The target was a hemerythrin-like domain-containing protein from Actinomycetes: MITDDDLTGVRTVHAGLRAEFGRLADVFAQPRDPAHADLLEEQLALVLALLHDHHRHEDDHLWPLLLGGVPSSKAELDELEVEHGELDPLIAAVADSTRPRDERALALAELQLFLRRHVDHEERVAFPLMLRVLTPEHLAADRRKAVADFRRHGVALVFGWLASCLDDDLLAKSMAEQPLLVRVLFRLFWWPSYQRRFRELYGTAATVPASALSGAR

The starting design was a 68-residue minibinder: GRAGRMRMKRFFLRWARGIYRYHDKHGRYDNADLTMFVIDTLEDIDDNDRQLKALRELLEDLYRKMKE

The predicted pose of the binder on its target:
């Protein structure tokens, strides 16, 4: 069976999504200029798509696997799936470019708060089930599917974003586990590109915020 | 110049797509995935001879792996 350390990847994605929606909620209402506004829209579209892919993967693949291993978990897993659906109106309000920007920014703040509570609930329910049910083989297959889904959004952007969700120690550990070719692509191309984008979006270097990884390493 | 780098980039993309198809066809999915990462990166870069040289070297490695 997997161990608690094997959950670090999911925790990182959850913390990263929370952090990204938080950063967007802070700056979305007041772009510096039209180019910055366009980039904020691109980042918002990216993070909404990553959220959708993450939840779809859970509903379509992960929850059924957990349910099969622990049938008594049905009611709790159904609640998580319902919460995924309750995000839809908030996502639609945020994504609707015909709405006034201040209304979209308020919807984004609401989405951020809902997501925070949802992720906490999901971790309380799903993580114990994953430790009981998942094998290393299940986790490896899950990771391959997740990478394939994320790759549609651009490899440099997605791996840059994932790296931005890690603190320095976890990033170094994660890179040491990668093939040499990936490490070279990341170091020379993907990470510098994402760092430039992050500075353009938020005015700070692309580093893992301490608040995004509260309690994580 | 810039025009020469764009022609070279298009040549490398064509070559990389051939390498990808070979690895994918022969069930070498790890190598196919790595080749697609190079393709995606080639599509993203602009006007930098050092970057094109680095990506060429990665493609040469994946090409040699076709024979393994």
């Amino acid at each position: 069976m997997i161990t608690d350390d094997d959950l670090t990847g999911v925790r990182t994605v959850h913390a990263g999504l929370r952090a990204e929606f938080g950063r967007l909620a802070d700056v979305f209402a007041q772009p510096r200029d039209p180019a910055h506004a366009d980039l904020l829209e691109e980042q918002l579209a990216l993070v909404l798509a990553l959220l959708h892919d993450h939840h779809r993967h859970e509903d379509d693949h992960l929850w059924p696997l957990l349910l099969g291993g622990v049938p008594s978990s049905k009611a709790e897993l159904d609640e998580l799936e319902v919460e995924h659906g309750e995000l839809d109106p908030l996502i639609a309000a945020v994504a609707d470019s015909t709405r006034p920007r201040d209304e979209r920014a308020l919807a984004l703040a609401e989405l951020q708060l809902f997501l925070r509570r949802h992720v906490d609930h999901e971790e309380r329910v799903a993580f114990p089930l994953m430790l009981r049910v998942l094998t290393p083989e299940h986790l490896a297959a899950d990771r391959r599917k997740a990478v394939a889904d994320f790759r549609r959004h651009g490899v440099a952007l997605v791996f840059g974003w994932l790296a931005s969700c890690l603190d320095d120690d976890l990033l170094a550990k994660s890179m040491a586990e990668q093939p040499l070719l990936v490490r070279v692509l990341f170091r020379l191309f993907w990470w510098p590109s994402y760092q430039r984008r992050f500075r353009e979006l938020y005015g700070t270097a692309a580093t893992v915020p301490a608040s995004a990884l509260s309690g994580a390493r | 110049g810039r025009a020469g780098r764009m022609r070279m980039k298009r040549f490398f993309l064509r070559w990389a797509r051939g390498i990808y198809r070979y690895h994918d066809k022969h069930g070498r999915y790890d190598n196919a995935d790595l080749t697609m990462f190079v393709i995606d990166t080639l599509e993203d870069i602009d006007d930098n001879d050092r970057q094109l040289k680095a990506l060429r070297e990665l493609l040469e490695d994946l090409y040699r792996k076709m024979k393994e």

The site was mostly helical, with a hydrophobic surface formed by target V155, P179, L181, V182, V184, L185, F189 and W190, and the charged R151 alongside. From the binder's second helix, L34, F37, V38 and T41 lay against that surface, while D33 and M36 met the arginine. Its third helix added Q51, A54, L55, L58 and L62. Every structure and binding effect described here was computed, not measured.

## Round 1: L55Y

After L55Y, the binder showed a large loss in predicted affinity relative to the starting design. The leucine, on the third helix, had rested against target F189, and with tyrosine there the binder could not be placed reliably. A bigger ring with a polar tip probably did not fit the space.

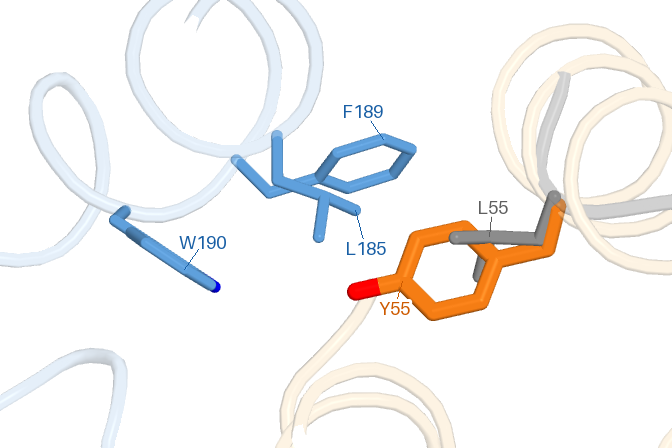
L55Y overlaid on the earlier pose, with the old side chain gray, the new one orange, and target L185, F189 and W190 blue. The close-ups each come from a single predicted structure, whose polar contacts are dashed; the text follows the consensus of the predictions, so the two can differ.

## Round 2: L58W

Against the target, the L58W variant was predicted to perform far worse than the starting design. Binder L58 had nestled among target L181, V184 and L185, an aliphatic side chain on an aliphatic patch. Tryptophan gave no convincing complex, suggesting that the indole was too bulky there.

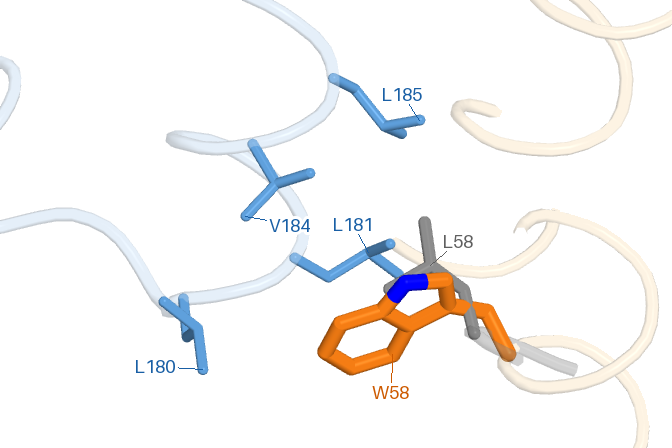
L58W beside target L180, L181, V184 and L185.

## Round 3: I45S

With I45S in place, the binder outperformed the starting design in the predictions and became the best design so far. This residue, in the loop between the second and third helices, touched target F189 both before and after, so the contacts did not explain the gain. A small polar residue may simply have suited the loop better.

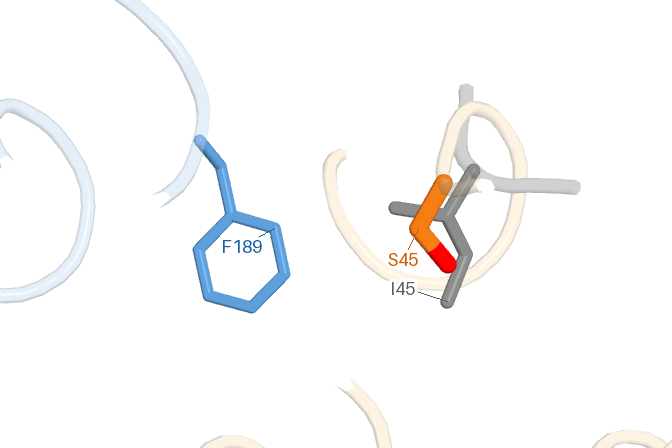
I45S beside target F189.

## Round 4: T41W + Q51V

The complex bearing T41W + Q51V was predicted to be far looser than with the best design so far. Binder T41 had lain against target L185 and F189 and hydrogen-bonded to W190, while binder Q51 had touched F189. The variant had no dependable binding mode. Crowding at position 41 was plausible, but the two swaps could not be judged separately.

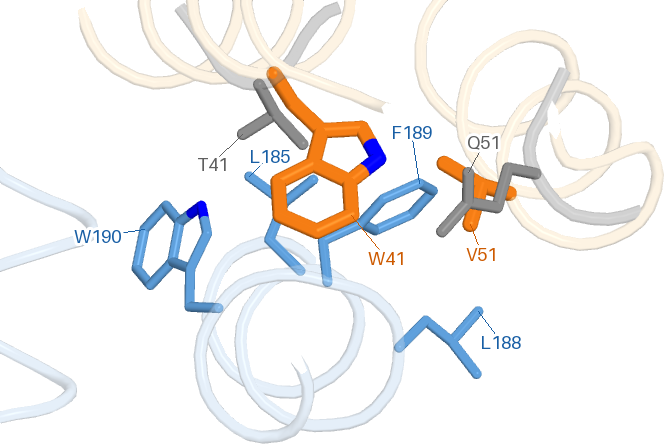
T41W + Q51V overlaid on the earlier pose, with target L185, L188, F189 and W190.

## Round 5: Q51N

Q51N brought a gain in predicted affinity over the best design so far and was carried forward with I45S. The swap shortened this third-helix side chain by one methylene, keeping both the amide and the contact with target F189. Nothing in that contact made the reason for the gain clear.

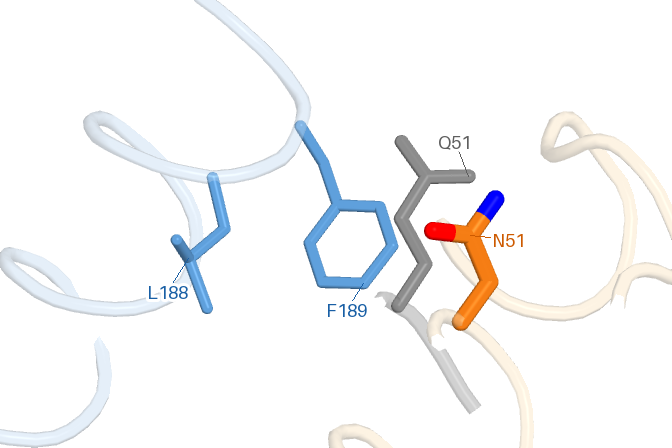
Q51N near target L188 and F189.

## Round 6: L55I

The L55I variant was computed to perform on par with the best design so far, and leucine stayed. Isoleucine met target F189 as leucine had. Taken with the tyrosine result, this suggested that size and aliphatic character mattered more here than where the side chain branched.

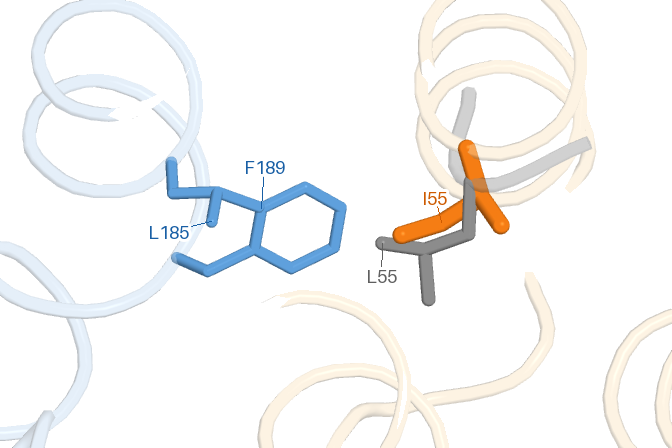
L55I near target L185 and F189.

## Round 7: L58S

With L58S in place, the modelled binder fell far short of the best design so far. Serine still touched target L181 but no longer reached V184 or L185. The loss probably came from leaving part of that hydrophobic patch uncovered.

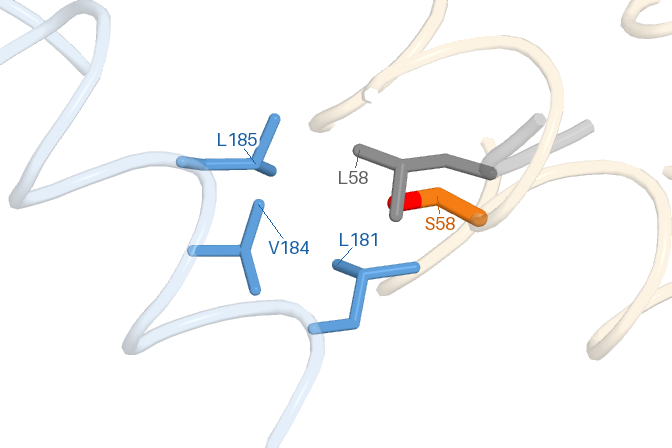
L58S with target L181, V184 and L185.

## Round 8: L58D

The complex bearing L58D was expected to be much looser than with the best design so far. Where leucine had covered target L181, V184 and L185, aspartate yielded no trustworthy arrangement. It is short and charged, and shedding its water against nonpolar side chains was presumably costly.

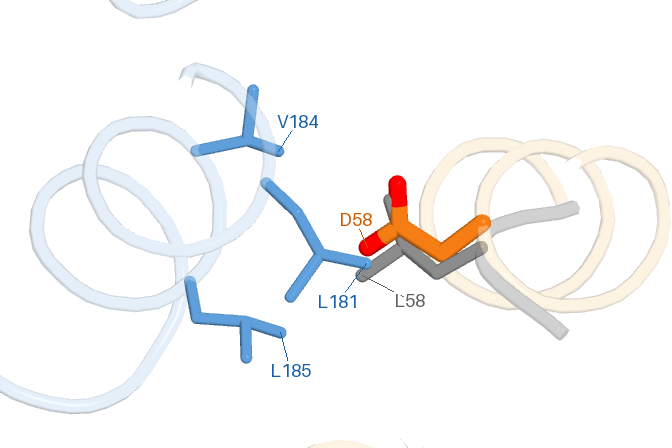
L58D with target L181, V184 and L185.

## Round 9: A54M

After A54M, predicted affinity was about level with the best design so far, and the swap was not kept. Alanine on the third helix had touched target F189, and methionine reached L188 as well. The added packing may have been offset by the cost of ordering a flexible side chain.

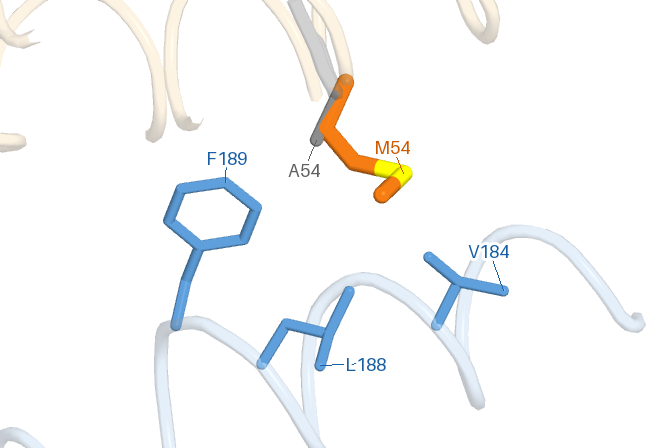
A54M near target V184, L188 and F189.

## Round 10: D40W + S45W

The D40W + S45W variant performed far worse in the predictions than the best design so far. In that design, binder D40 formed a salt bridge with target R151 and leaned on V155, while binder S45 touched target F189. With two tryptophans, the binder's placement became uncertain. Lost charge pairing or added bulk at either position could have been responsible.

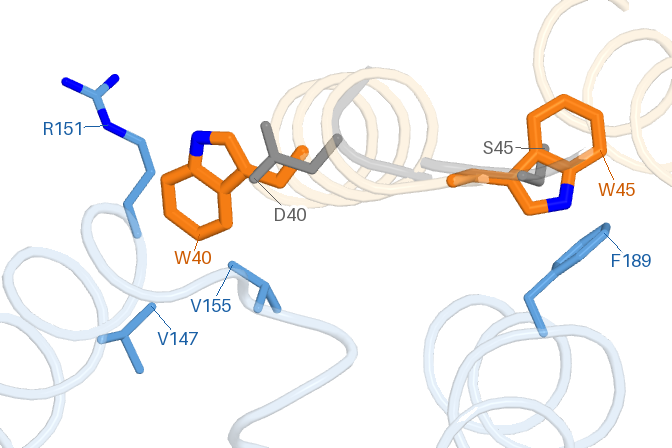
D40W + S45W with target V147, R151, V155 and F189.

## Round 11: T41W + L55M

With T41W + L55M in place, the binder was predicted to trail the best design so far by a wide margin. Both original residues had packed against target F189, with the threonine also hydrogen-bonding to target W190, and no reliable complex emerged without them. Sharing T41W with round 4 made that swap the natural suspect, although it was never tried alone.

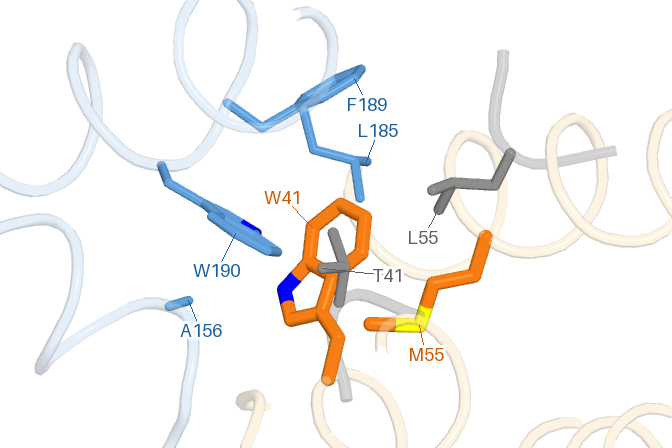
T41W + L55M with target A156, L185, F189 and W190.

## Round 12: D40N + N51E

The complex bearing D40N + N51E was computed to be far looser than with the best design so far. One swap neutralized the aspartate that had paired with target R151, and the other put a negative charge where an amide had met target F189. Either could have hurt, and the structure was too uncertain to tell which.

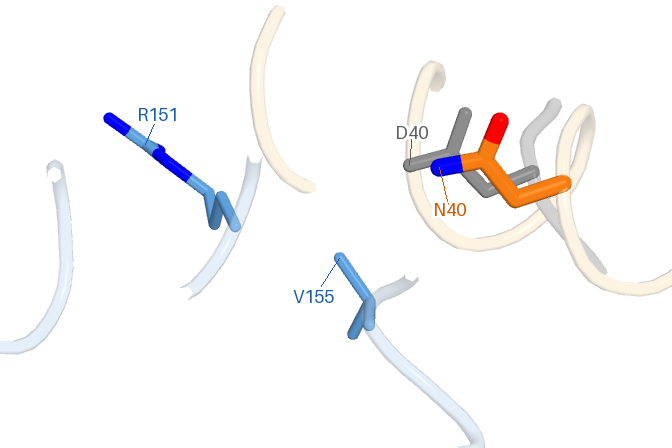
D40N beside target R151 and V155.

## Round 13: L58K

After L58K, predicted affinity dropped steeply relative to the best design so far. Lysine held on to target L181 but lost V184 and L185, as serine had. Bulky, small, acidic and basic replacements had now all fared badly, implying that this patch needed both leucine's size and its nonpolar character.

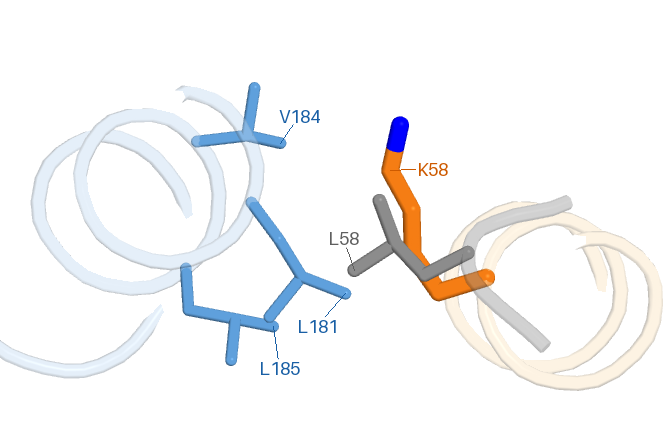
L58K with target L181, V184 and L185.

## Round 14: F37Y + L62F

Against the target, the F37Y + L62F variant was predicted to do much worse than the best design so far. Binder F37 had sat among target V147, V155, V182 and W190, and binder L62 against target L181. The variant could not be positioned with confidence. A hydroxyl buried in that pocket, or a ring crowding L181, might explain it, but neither swap was isolated.

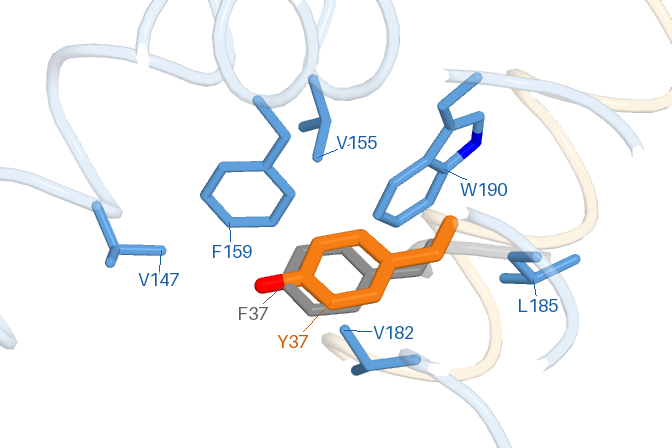
F37Y among target V147, V155, F159, V182, L185 and W190.

## Round 15: D47P + N51Q

With D47P + N51Q in place, the binder was predicted to outperform the best design so far, and both swaps were kept. Binder D47 had made no lasting target contact, whereas proline just grazed F189. The restored glutamine still lay against target F189 and hydrogen-bonded to the backbone of L188, while binder S45 and A54 lost touch with F189.

The variant differed from the round 3 design only by D47P, so proline appeared to help when glutamine occupied position 51. It may have stiffened the loop and changed how the third helix presented that amide.

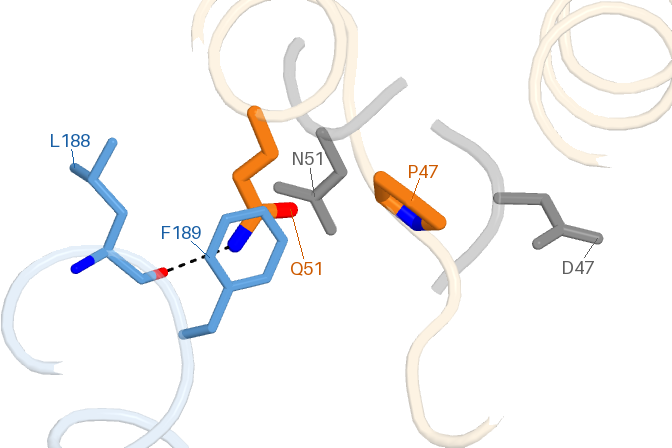
D47P + N51Q near target L188 and F189.

## Round 16: L34K

The complex bearing L34K was predicted to be looser than with the best design so far, so leucine stayed. Lysine kept the contacts with target P179 and L181, but elsewhere binder D33 lost its salt bridge to target R144, binder F37 parted from V147, and binder L62 from L181. Accommodating a charge on this nonpolar surface may have shifted the binder.

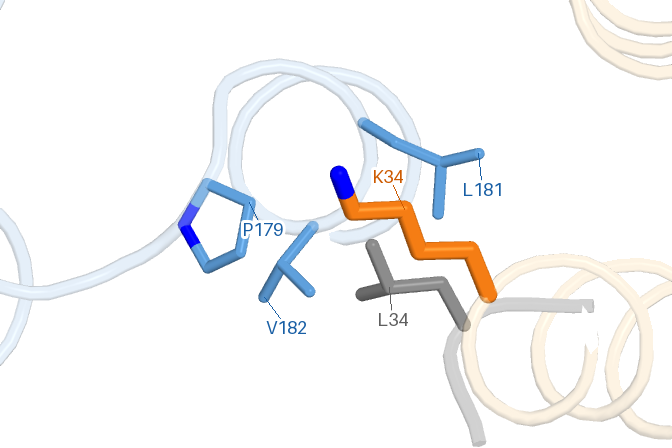
L34K near target P179, L181 and V182.

## The best design and what the target wants

The best design overall came from round 15, carried I45S + D47P, and was predicted to bind far better than the start: GRAGRMRMKRFFLRWARGIYRYHDKHGRYDNADLTMFVIDTLEDSDPNDRQLKALRELLEDLYRKMKE

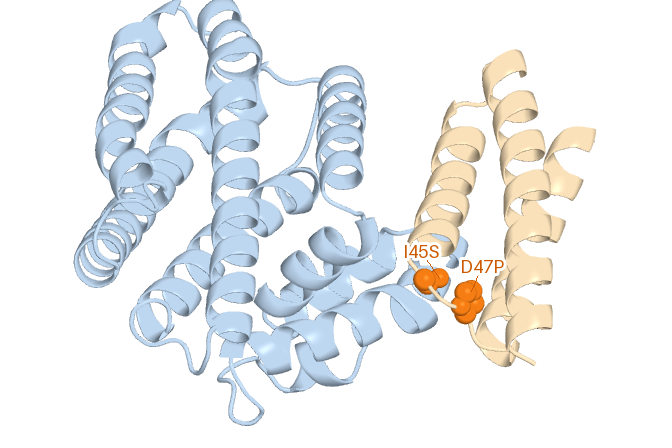
The whole final complex, with the target pale blue, the binder pale orange, and the side chains changed by I45S + D47P as orange spheres.

The predictions favored closely fitted hydrophobic side chains on two binder helices. Phenylalanine at 37 occupied the pocket lined by target V147, R151, V155, F159, V182 and W190. Leucine at 58, the best-supported preference, covered target L181, V184 and L185, with binder L34, V38 and L62 also gathered around L181. Against target F189, position 55 accepted leucine or isoleucine.

Polar contacts completed the favored interface, although their individual worth was not established. Binder D33 and D40 paired with target R144 and R151, respectively, the compact T41 hydrogen-bonded to target W190, and the Q51 amide reached the target backbone at L188. In the binder's loop, the predictions favored serine at 45 and proline at 47, despite little direct contact.

They disfavored a charged, very small or very large residue at 58, tyrosine at 55 and lysine at 34. On the weaker evidence of paired swaps, they also argued against tryptophan at 41, removing the acid at 40, and enlarging 37 and 62 together.